Side-chain changes in a minibinder against a bacterial Ryr domain

The target is a ryanodine receptor Ryr domain-containing protein from Ectothiorhodospira shaposhnikovii, and the sequence used may cover only one of its domains.

Target sequence: MLDILGIARVAHETNRAYCRSLGDASQPSWRDTPGWQVDSAAKGVLAIRDGSVTKPEQSHENWLKEKEETGWKYGPEKDPDKKLHPCMVPFSKLPKEQQMKDHLFFAVVTTLLQKV

The site lies mainly on two helical stretches of the target, R9 to L22 and K96 to L112, which mix nonpolar side chains with polar and charged ones. The binder has 72 residues and faces the site with its first two helices.

Starting binder: DEELSESDKKFKKLIKKLRAKIKKEVAKVAESGDVDKIVKRLRKIPKAFGKAQRGGEDDEEALEEIEEEFDD

Predicted structure:
Amino acid sequence: MLDILGIARVAHETNRAYCRSLGDASQPSWRDTPGWQVDSAAKGVLAIRDGSVTKPEQSHENWLKEKEETGWKYGPEKDPDKKLHPCMVPFSKLPKEQQMKDHLFFAVVTTLLQKV
Amino acid sequence: DEELSESDKKFKKLIKKLRAKIKKEVAKVAESGDVDKIVKRLRKIPKAFGKAQRGGEDDEEALEEIEEEFDD
Repeated sequence: MLDILGIARVAHETNRAYCRSLGDASQPSWRDTPGWQVDSAAKGVLAIRDGSVTKPEQSHENWLKEKEETGWKYGPEKDPDKKLHPCMVPFSKLPKEQQMKDHLFFAVVTTLLQKV
Repeated sequence: DEELSESDKKFKKLIKKLRAKIKKEVAKVAESGDVDKIVKRLRKIPKAFGKAQRGGEDDEEALEEIEEEFDD
């Protein structure tokens, strides 16, 4: 049916539509998405398929771990040059708009994985 | 001892309805395997939910708006 990259594409575009509905047009279309971000989305799908992620909160925890390991720290505004990101907080401290992104990704991915 | 706010209760209800709506809409189109059709149908769901979260609208009203968009 859908392969891992197809599932990742649907999840990406669904989240992109959500972000745009909130006024955030910063996410590129899947066609224009850089390879590292495609890989990140695919890894997120695989983690759900393989059972290492069973809750949306765990996707955020994995993202946090990866950011910390690559030198990122909390900052009130995103600054890639200084590696600062406002979402580097525990999941429960994220604004609900940001928590929704993880819930949306998880819901789309789990639903599509079950349709095989 | 912290109690859930009214906003927290509405958010949890919104998540449940979001998951149910995604499952319902995927069931209509996913067997085609056409990613473009799946994206087109699913992207309408979060647009209304994002609006509801910013505006403080009732979860049920937000879901009703989503279904209206699907009616074409």

All structures here are predictions, and effects on binding are computed from them, not measured. Each mutant carries changes to the binder and is compared with the baseline, the best design up to that point.

The first mutant, V35->Q with G50->S, leaves computed binding about where it was. Binder Q35 turns a simple contact with target R9 into a hydrogen bond and reaches target L2 and G6. Binder S50 fills space beside target Y18 and L22 and hydrogen-bonds to target S21, while binder R54 loses its bond to that residue's backbone. The new polar contacts bring no net benefit, and the starting design remains the baseline.

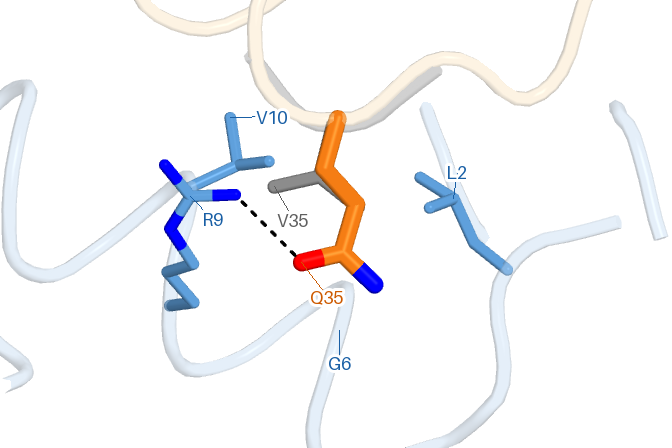
V35->Q beside target L2, G6, R9 and V10, with the old side chain in gray, the new one in orange and target residues in blue. The close-ups each come from a single predicted structure, whose polar contacts are dashed; only those that persist from model to model count as bonds in the text.

With L14->K and R54->Q, the modelled interface is about as good as before. The lysine only grazes target M100, which the leucine lay against. The shorter glutamine gives up the arginine's hydrogen bond to the backbone of target S21 and its contact with target L22. Neither set of contacts seems essential, and the baseline stands.

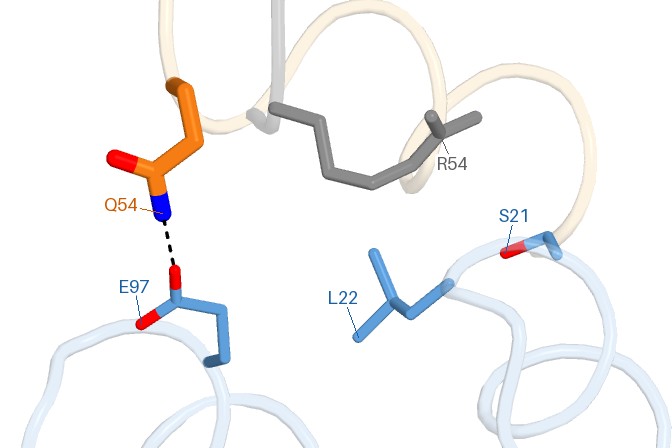
R54->Q with target S21, L22 and E97.

The pair F11->R and I38->M is predicted to weaken binding and is dropped. Binder F11 lies across target K96, Q99 and M100, whereas arginine retains only K96, a residue of like charge. Binder M38 keeps the isoleucine's partners, target L2, V10 and L112. Loss of the nonpolar ring is the likelier cause, although the two changes are not separated.

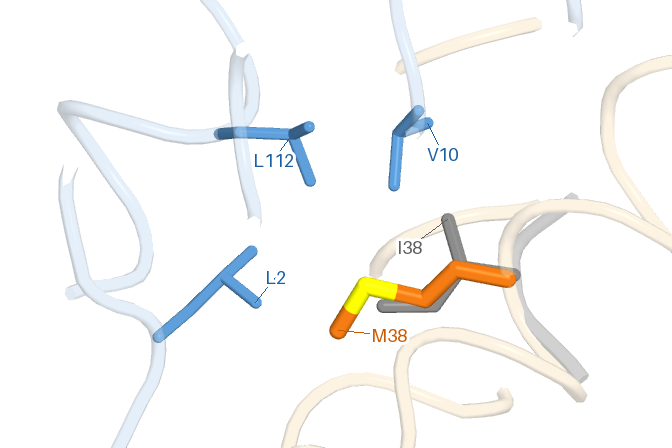
I38->M with target L2, V10 and L112.

Combining S7->D, L14->Y and I38->L makes little difference to the calculation, and none is retained. Binder position 7 loses its hydrogen bonds to target K96, and the tyrosine fails to hold the leucine's contact with target M100. Binder L38 meets the same nonpolar target residues as isoleucine, suggesting that this spot accepts more than one aliphatic shape.

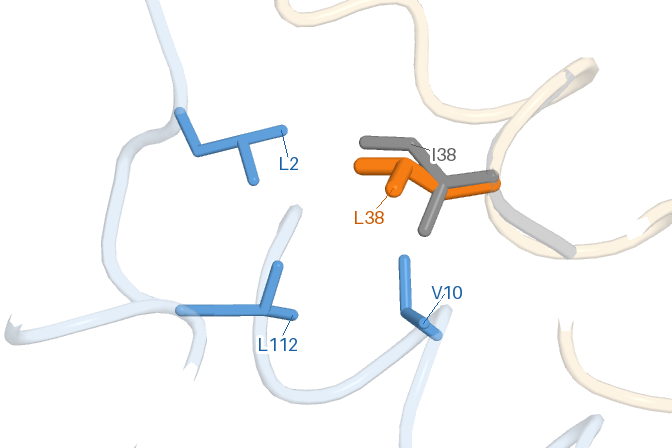
I38->L with target L2, V10 and L112.

F11->M, E31->K and P46->S together are computed to be neutral, so the baseline stays. Unlike arginine, the nonpolar methionine preserves the contacts of binder F11 with target K96, Q99 and M100. Binder position 31 stays clear of the target with either charge. Binder S46 hydrogen-bonds to the backbone of target T14 and touches target A17, but lets go of target L104.

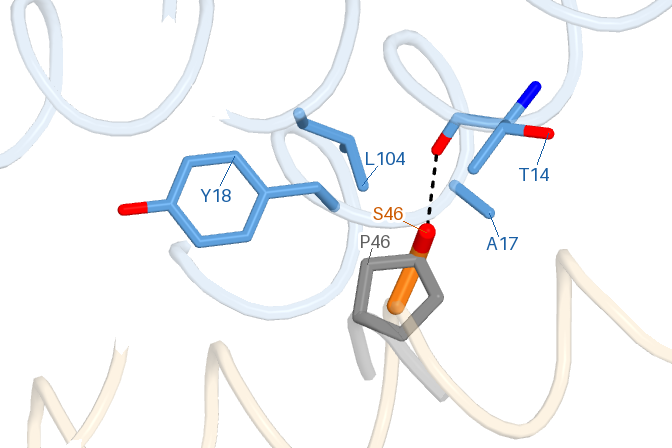
P46->S with target T14, A17, Y18 and L104.

For L18->M with P46->V, the modelled interface improves. The flexible methionine keeps target M100 and L104 and extends to target H103. Valine holds target Y18 and L104 while exchanging target T14 for A17, and nearby binder R43 forms a salt bridge with target E13. A better nonpolar fit around L104 may be responsible, and removing a proline may also ease the binder's second helix. Both changes enter the baseline.

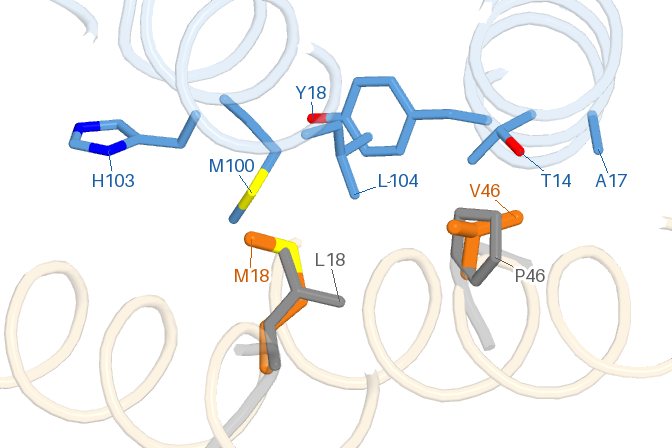
P46->V and L18->M with target T14, A17, Y18, M100, H103 and L104.

Computed binding goes down sharply with V39->K and Q53->Y, and both are discarded. Binder K39 still touches target V10 and E13, but brings a positive charge close to target R9. Binder Y53 abandons the glutamine's hydrogen bond and contact with target Y18, lying against target K96 and E97 instead. Charge repulsion, the lost grip on Y18, or both could account for the decline.

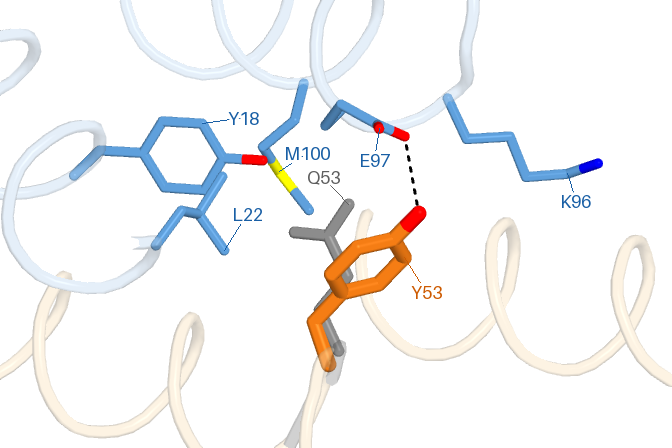
Q53->Y with target Y18, L22, K96, E97 and M100.

The mutant with V39->F and G56->N is neither favored nor disfavored by the calculation and is not adopted. The ring lies against target E13 and A17 and leaves target V10, while binder V35 and D36 lose hold of target R9. Binder position 56, in a loop, remains away from the target. Position 39 evidently tolerates bulk, and the salt bridge from D36 appears dispensable.

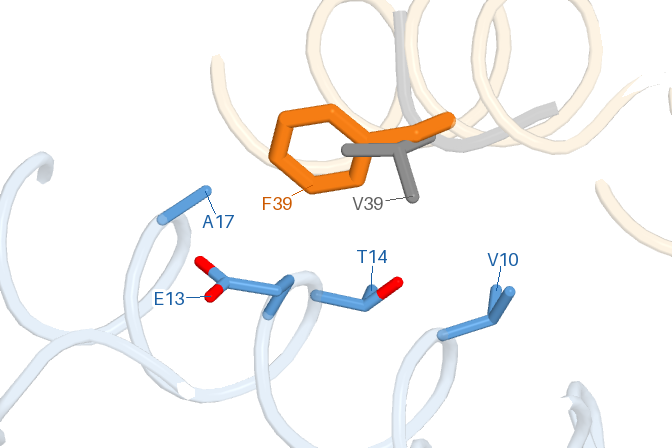
V39->F with target V10, E13, T14 and A17.

S7->E with V35->Y has no appreciable effect on predicted binding, leaving the baseline in place. Binder S7 only brushes target K96 in this baseline, and glutamate forms no lasting contact despite its complementary charge. Binder Y35 keeps target R9 and trades target V10 for L2 and G6. As with glutamine here, reaching toward the target's N-terminus yields no evident gain.

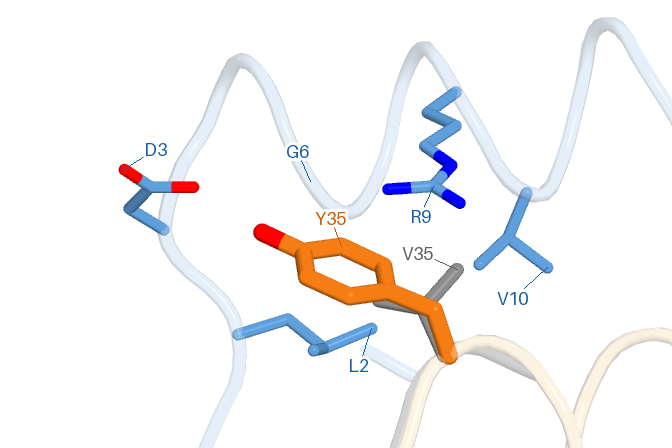
V35->Y with target L2, D3, G6, R9 and V10.

Computed binding also holds level with K23->T and V26->Y, which are set aside. Threonine, like the lysine, makes only glancing contact with target T111. The tyrosine covers the same target T111 and L112 as valine, while binder I22 shifts from target A107 and V108 to T111. The larger side chain seems to rearrange the packing without improving it.

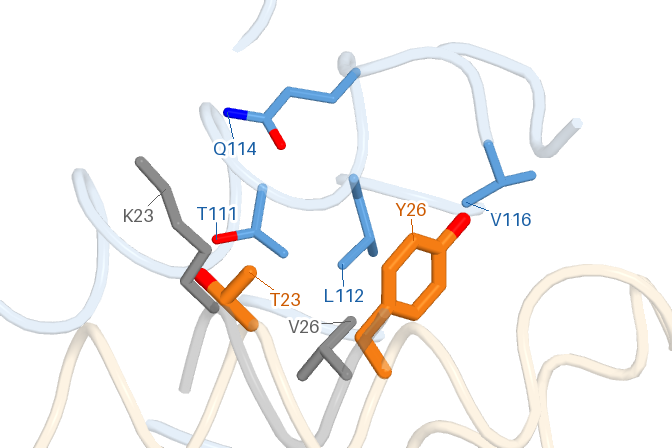
V26->Y and K23->T with target T111, L112, Q114 and V116.

When I15->V is paired with V46->A, the result is computed to be on a par with the baseline, which is kept. Binder V15 still reaches target M100 and H103, so the extra carbon of isoleucine appears unnecessary. Binder A46 retains target A17 and Y18 and gains target T14 but falls short of target L104, a trade that carries no clear cost in this combination.

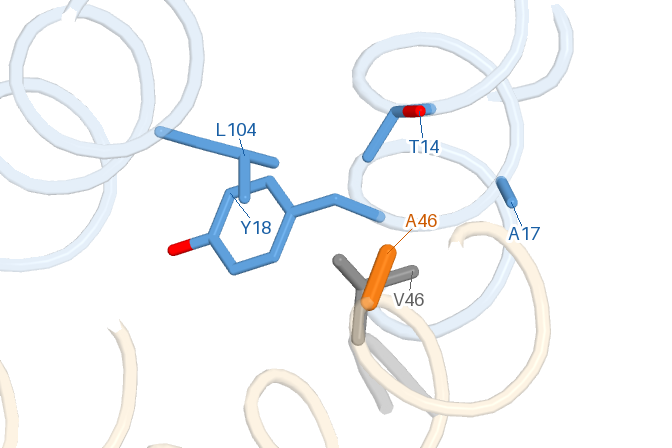
V46->A with target T14, A17, Y18 and L104.

The triple change D8->H, I22->W and A27->G is computed to be strongly unfavorable and goes no further. Histidine loses the aspartate's salt bridge to target K96. Binder W22 adds hydrogen bonds to target T111 and the backbone of target A107, yet binder M18 loses target M100 and binder V46 loses target L104, suggesting that the large ring disturbs the fit. Glycine, which only skims target K115, may also destabilize the binder's first helix. The damage cannot be assigned to one change.

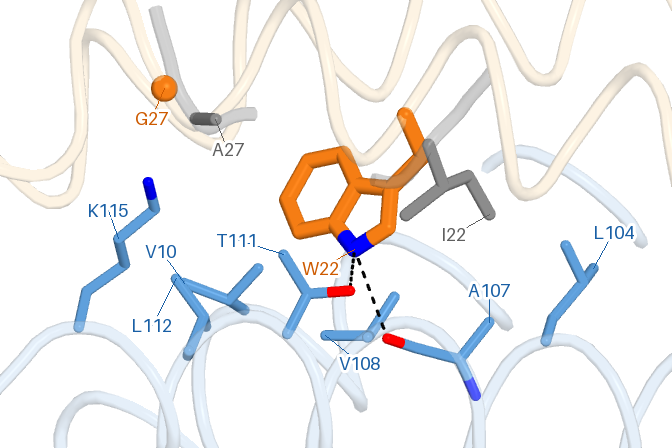
I22->W and A27->G with target V10, L104, A107, V108, T111, L112 and K115.

With M18->T, K23->H and V46->Y, the modelled interface deteriorates, and the baseline is retained. The short, polar threonine withdraws from target M100 and H103 and scarcely reaches target L104. Binder H23 stays as peripheral as the lysine, and binder Y46 keeps target Y18 and L104 while swapping target A17 for T14. Lost nonpolar coverage at binder position 18 is a plausible cause, though the bulk of the tyrosine may contribute.

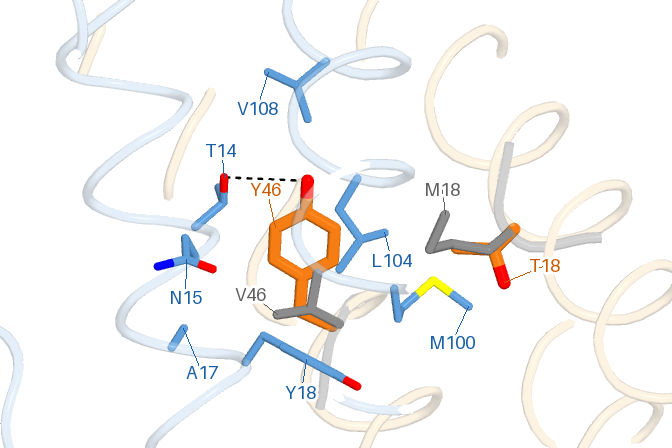
V46->Y and M18->T with target T14, N15, A17, Y18, M100, L104 and V108.

I15->V, A27->S and V39->L are together predicted to strengthen binding, and all three are carried forward. Binder V15 keeps target M100 and H103, binder S27 just brushes target T111, and binder L39 meets target V10 and E13 as valine did. Binder L42 gains target T14, while the salt bridge between binder D36 and target R9 disappears. Leucine may fit more snugly and suits a helix better than valine, but the contacts alone do not explain the gain.

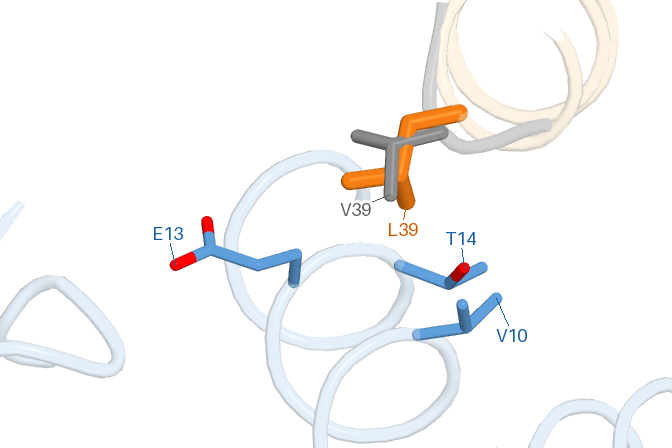
V39->L with target V10, E13 and T14.

The calculation favors K23->F with F49->I, and this mutant becomes the baseline. Binder F23 rests against target T111, which lysine, threonine and histidine only grazed. Binder I49 engages target Y18 and M100, where the former phenylalanine had no persistent partner. Binder V26 also gains target L112 and binder Q53 gains target M100. Added nonpolar contact at both ends of the site probably outweighs the loss of the salt bridge between binder R43 and target E13.

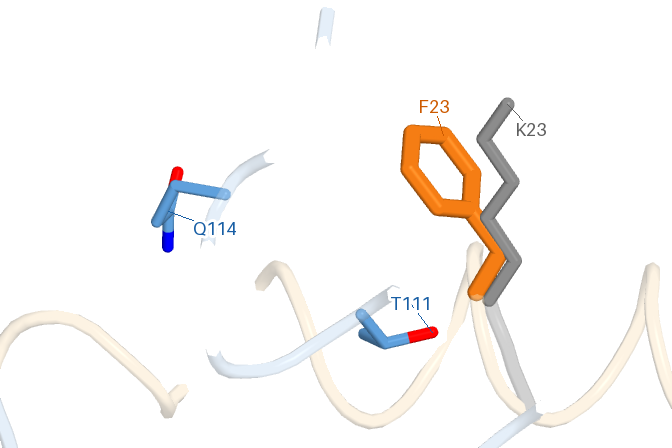
K23->F with target T111 and Q114.

F11->Y with L42->W is predicted to weaken binding markedly, so neither is kept. The tyrosine hydrogen-bonds to the backbone of target K96 and M100 but loses target Q99. The tryptophan retains target T14 and V108 and adds a hydrogen bond to T14. Meanwhile binder V15 parts from target M100, binder I38 from target L112, and binder E31 loses a backbone hydrogen bond to target M1. The enlarged side chains may wedge the surfaces apart, and the new bonds do not compensate.

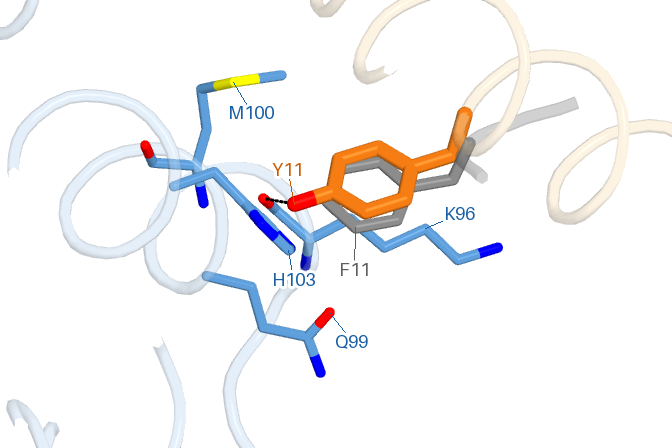
F11->Y with target K96, Q99, M100 and H103.

S7->A with I66->L leaves the modelled interface essentially unchanged and is not taken up. Alanine, like serine, sits at the fringe of target K96. Binder position 66, on the third helix, does not engage the target with either side chain.

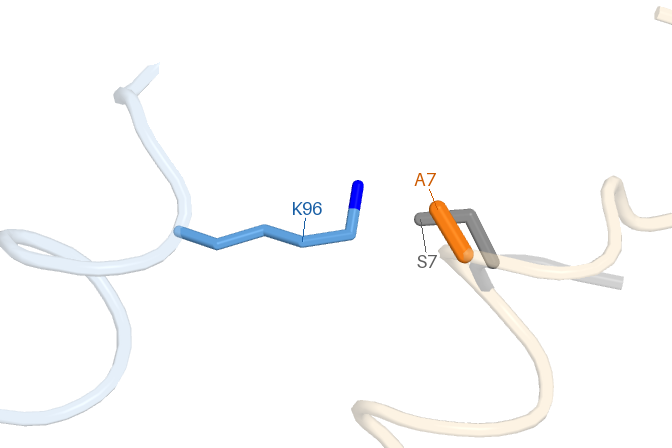
S7->A with target K96.

The best design overall is the baseline reached with K23->F and F49->I, which also carries I15->V, L18->M, A27->S, V39->L and P46->V. Its interface is predicted with confidence and is computed to be far more favorable than that of the starting design.

Final binder: DEELSESDKKFKKLVKKMRAKIFKEVSKVAESGDVDKILKRLRKIVKAIGKAQRGGEDDEEALEEIEEEFDD

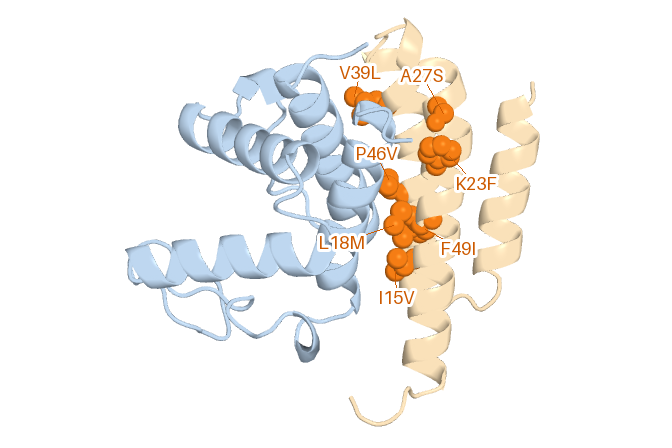
The whole final complex, with the target in pale blue, the binder in pale orange and side chains that differ from the start as orange spheres.

The predictions favor a continuous, mostly nonpolar binder surface spanning both target helices, with the caveat that every mutant combines changes. On the binder's first helix, position 11 suits phenylalanine or methionine against target K96, Q99 and M100, position 15 a branched aliphatic residue, and position 18 methionine against target H103 and L104. Isoleucine at 22 covers target A107 and V108, and phenylalanine at 23 covers target T111. On the second helix, medium-sized aliphatic residues are favored at 38 and 39 around target V10, at 42 between target T14 and V108, and at 46 and 49 around target Y18.

The polar contacts that appear worth preserving are binder D8 with target K96 and binder Q53 with target Y18, while binder positions 7, 14, 35 and 54 tolerate the substitutions tried. The calculations disfavor mutants with a positive charge at binder position 11 or 39, threonine at 18, tyrosine at 53, or tryptophan at 22 or 42. Extra hydrogen bonds bring no predicted advantage when they come at the expense of the nonpolar fit.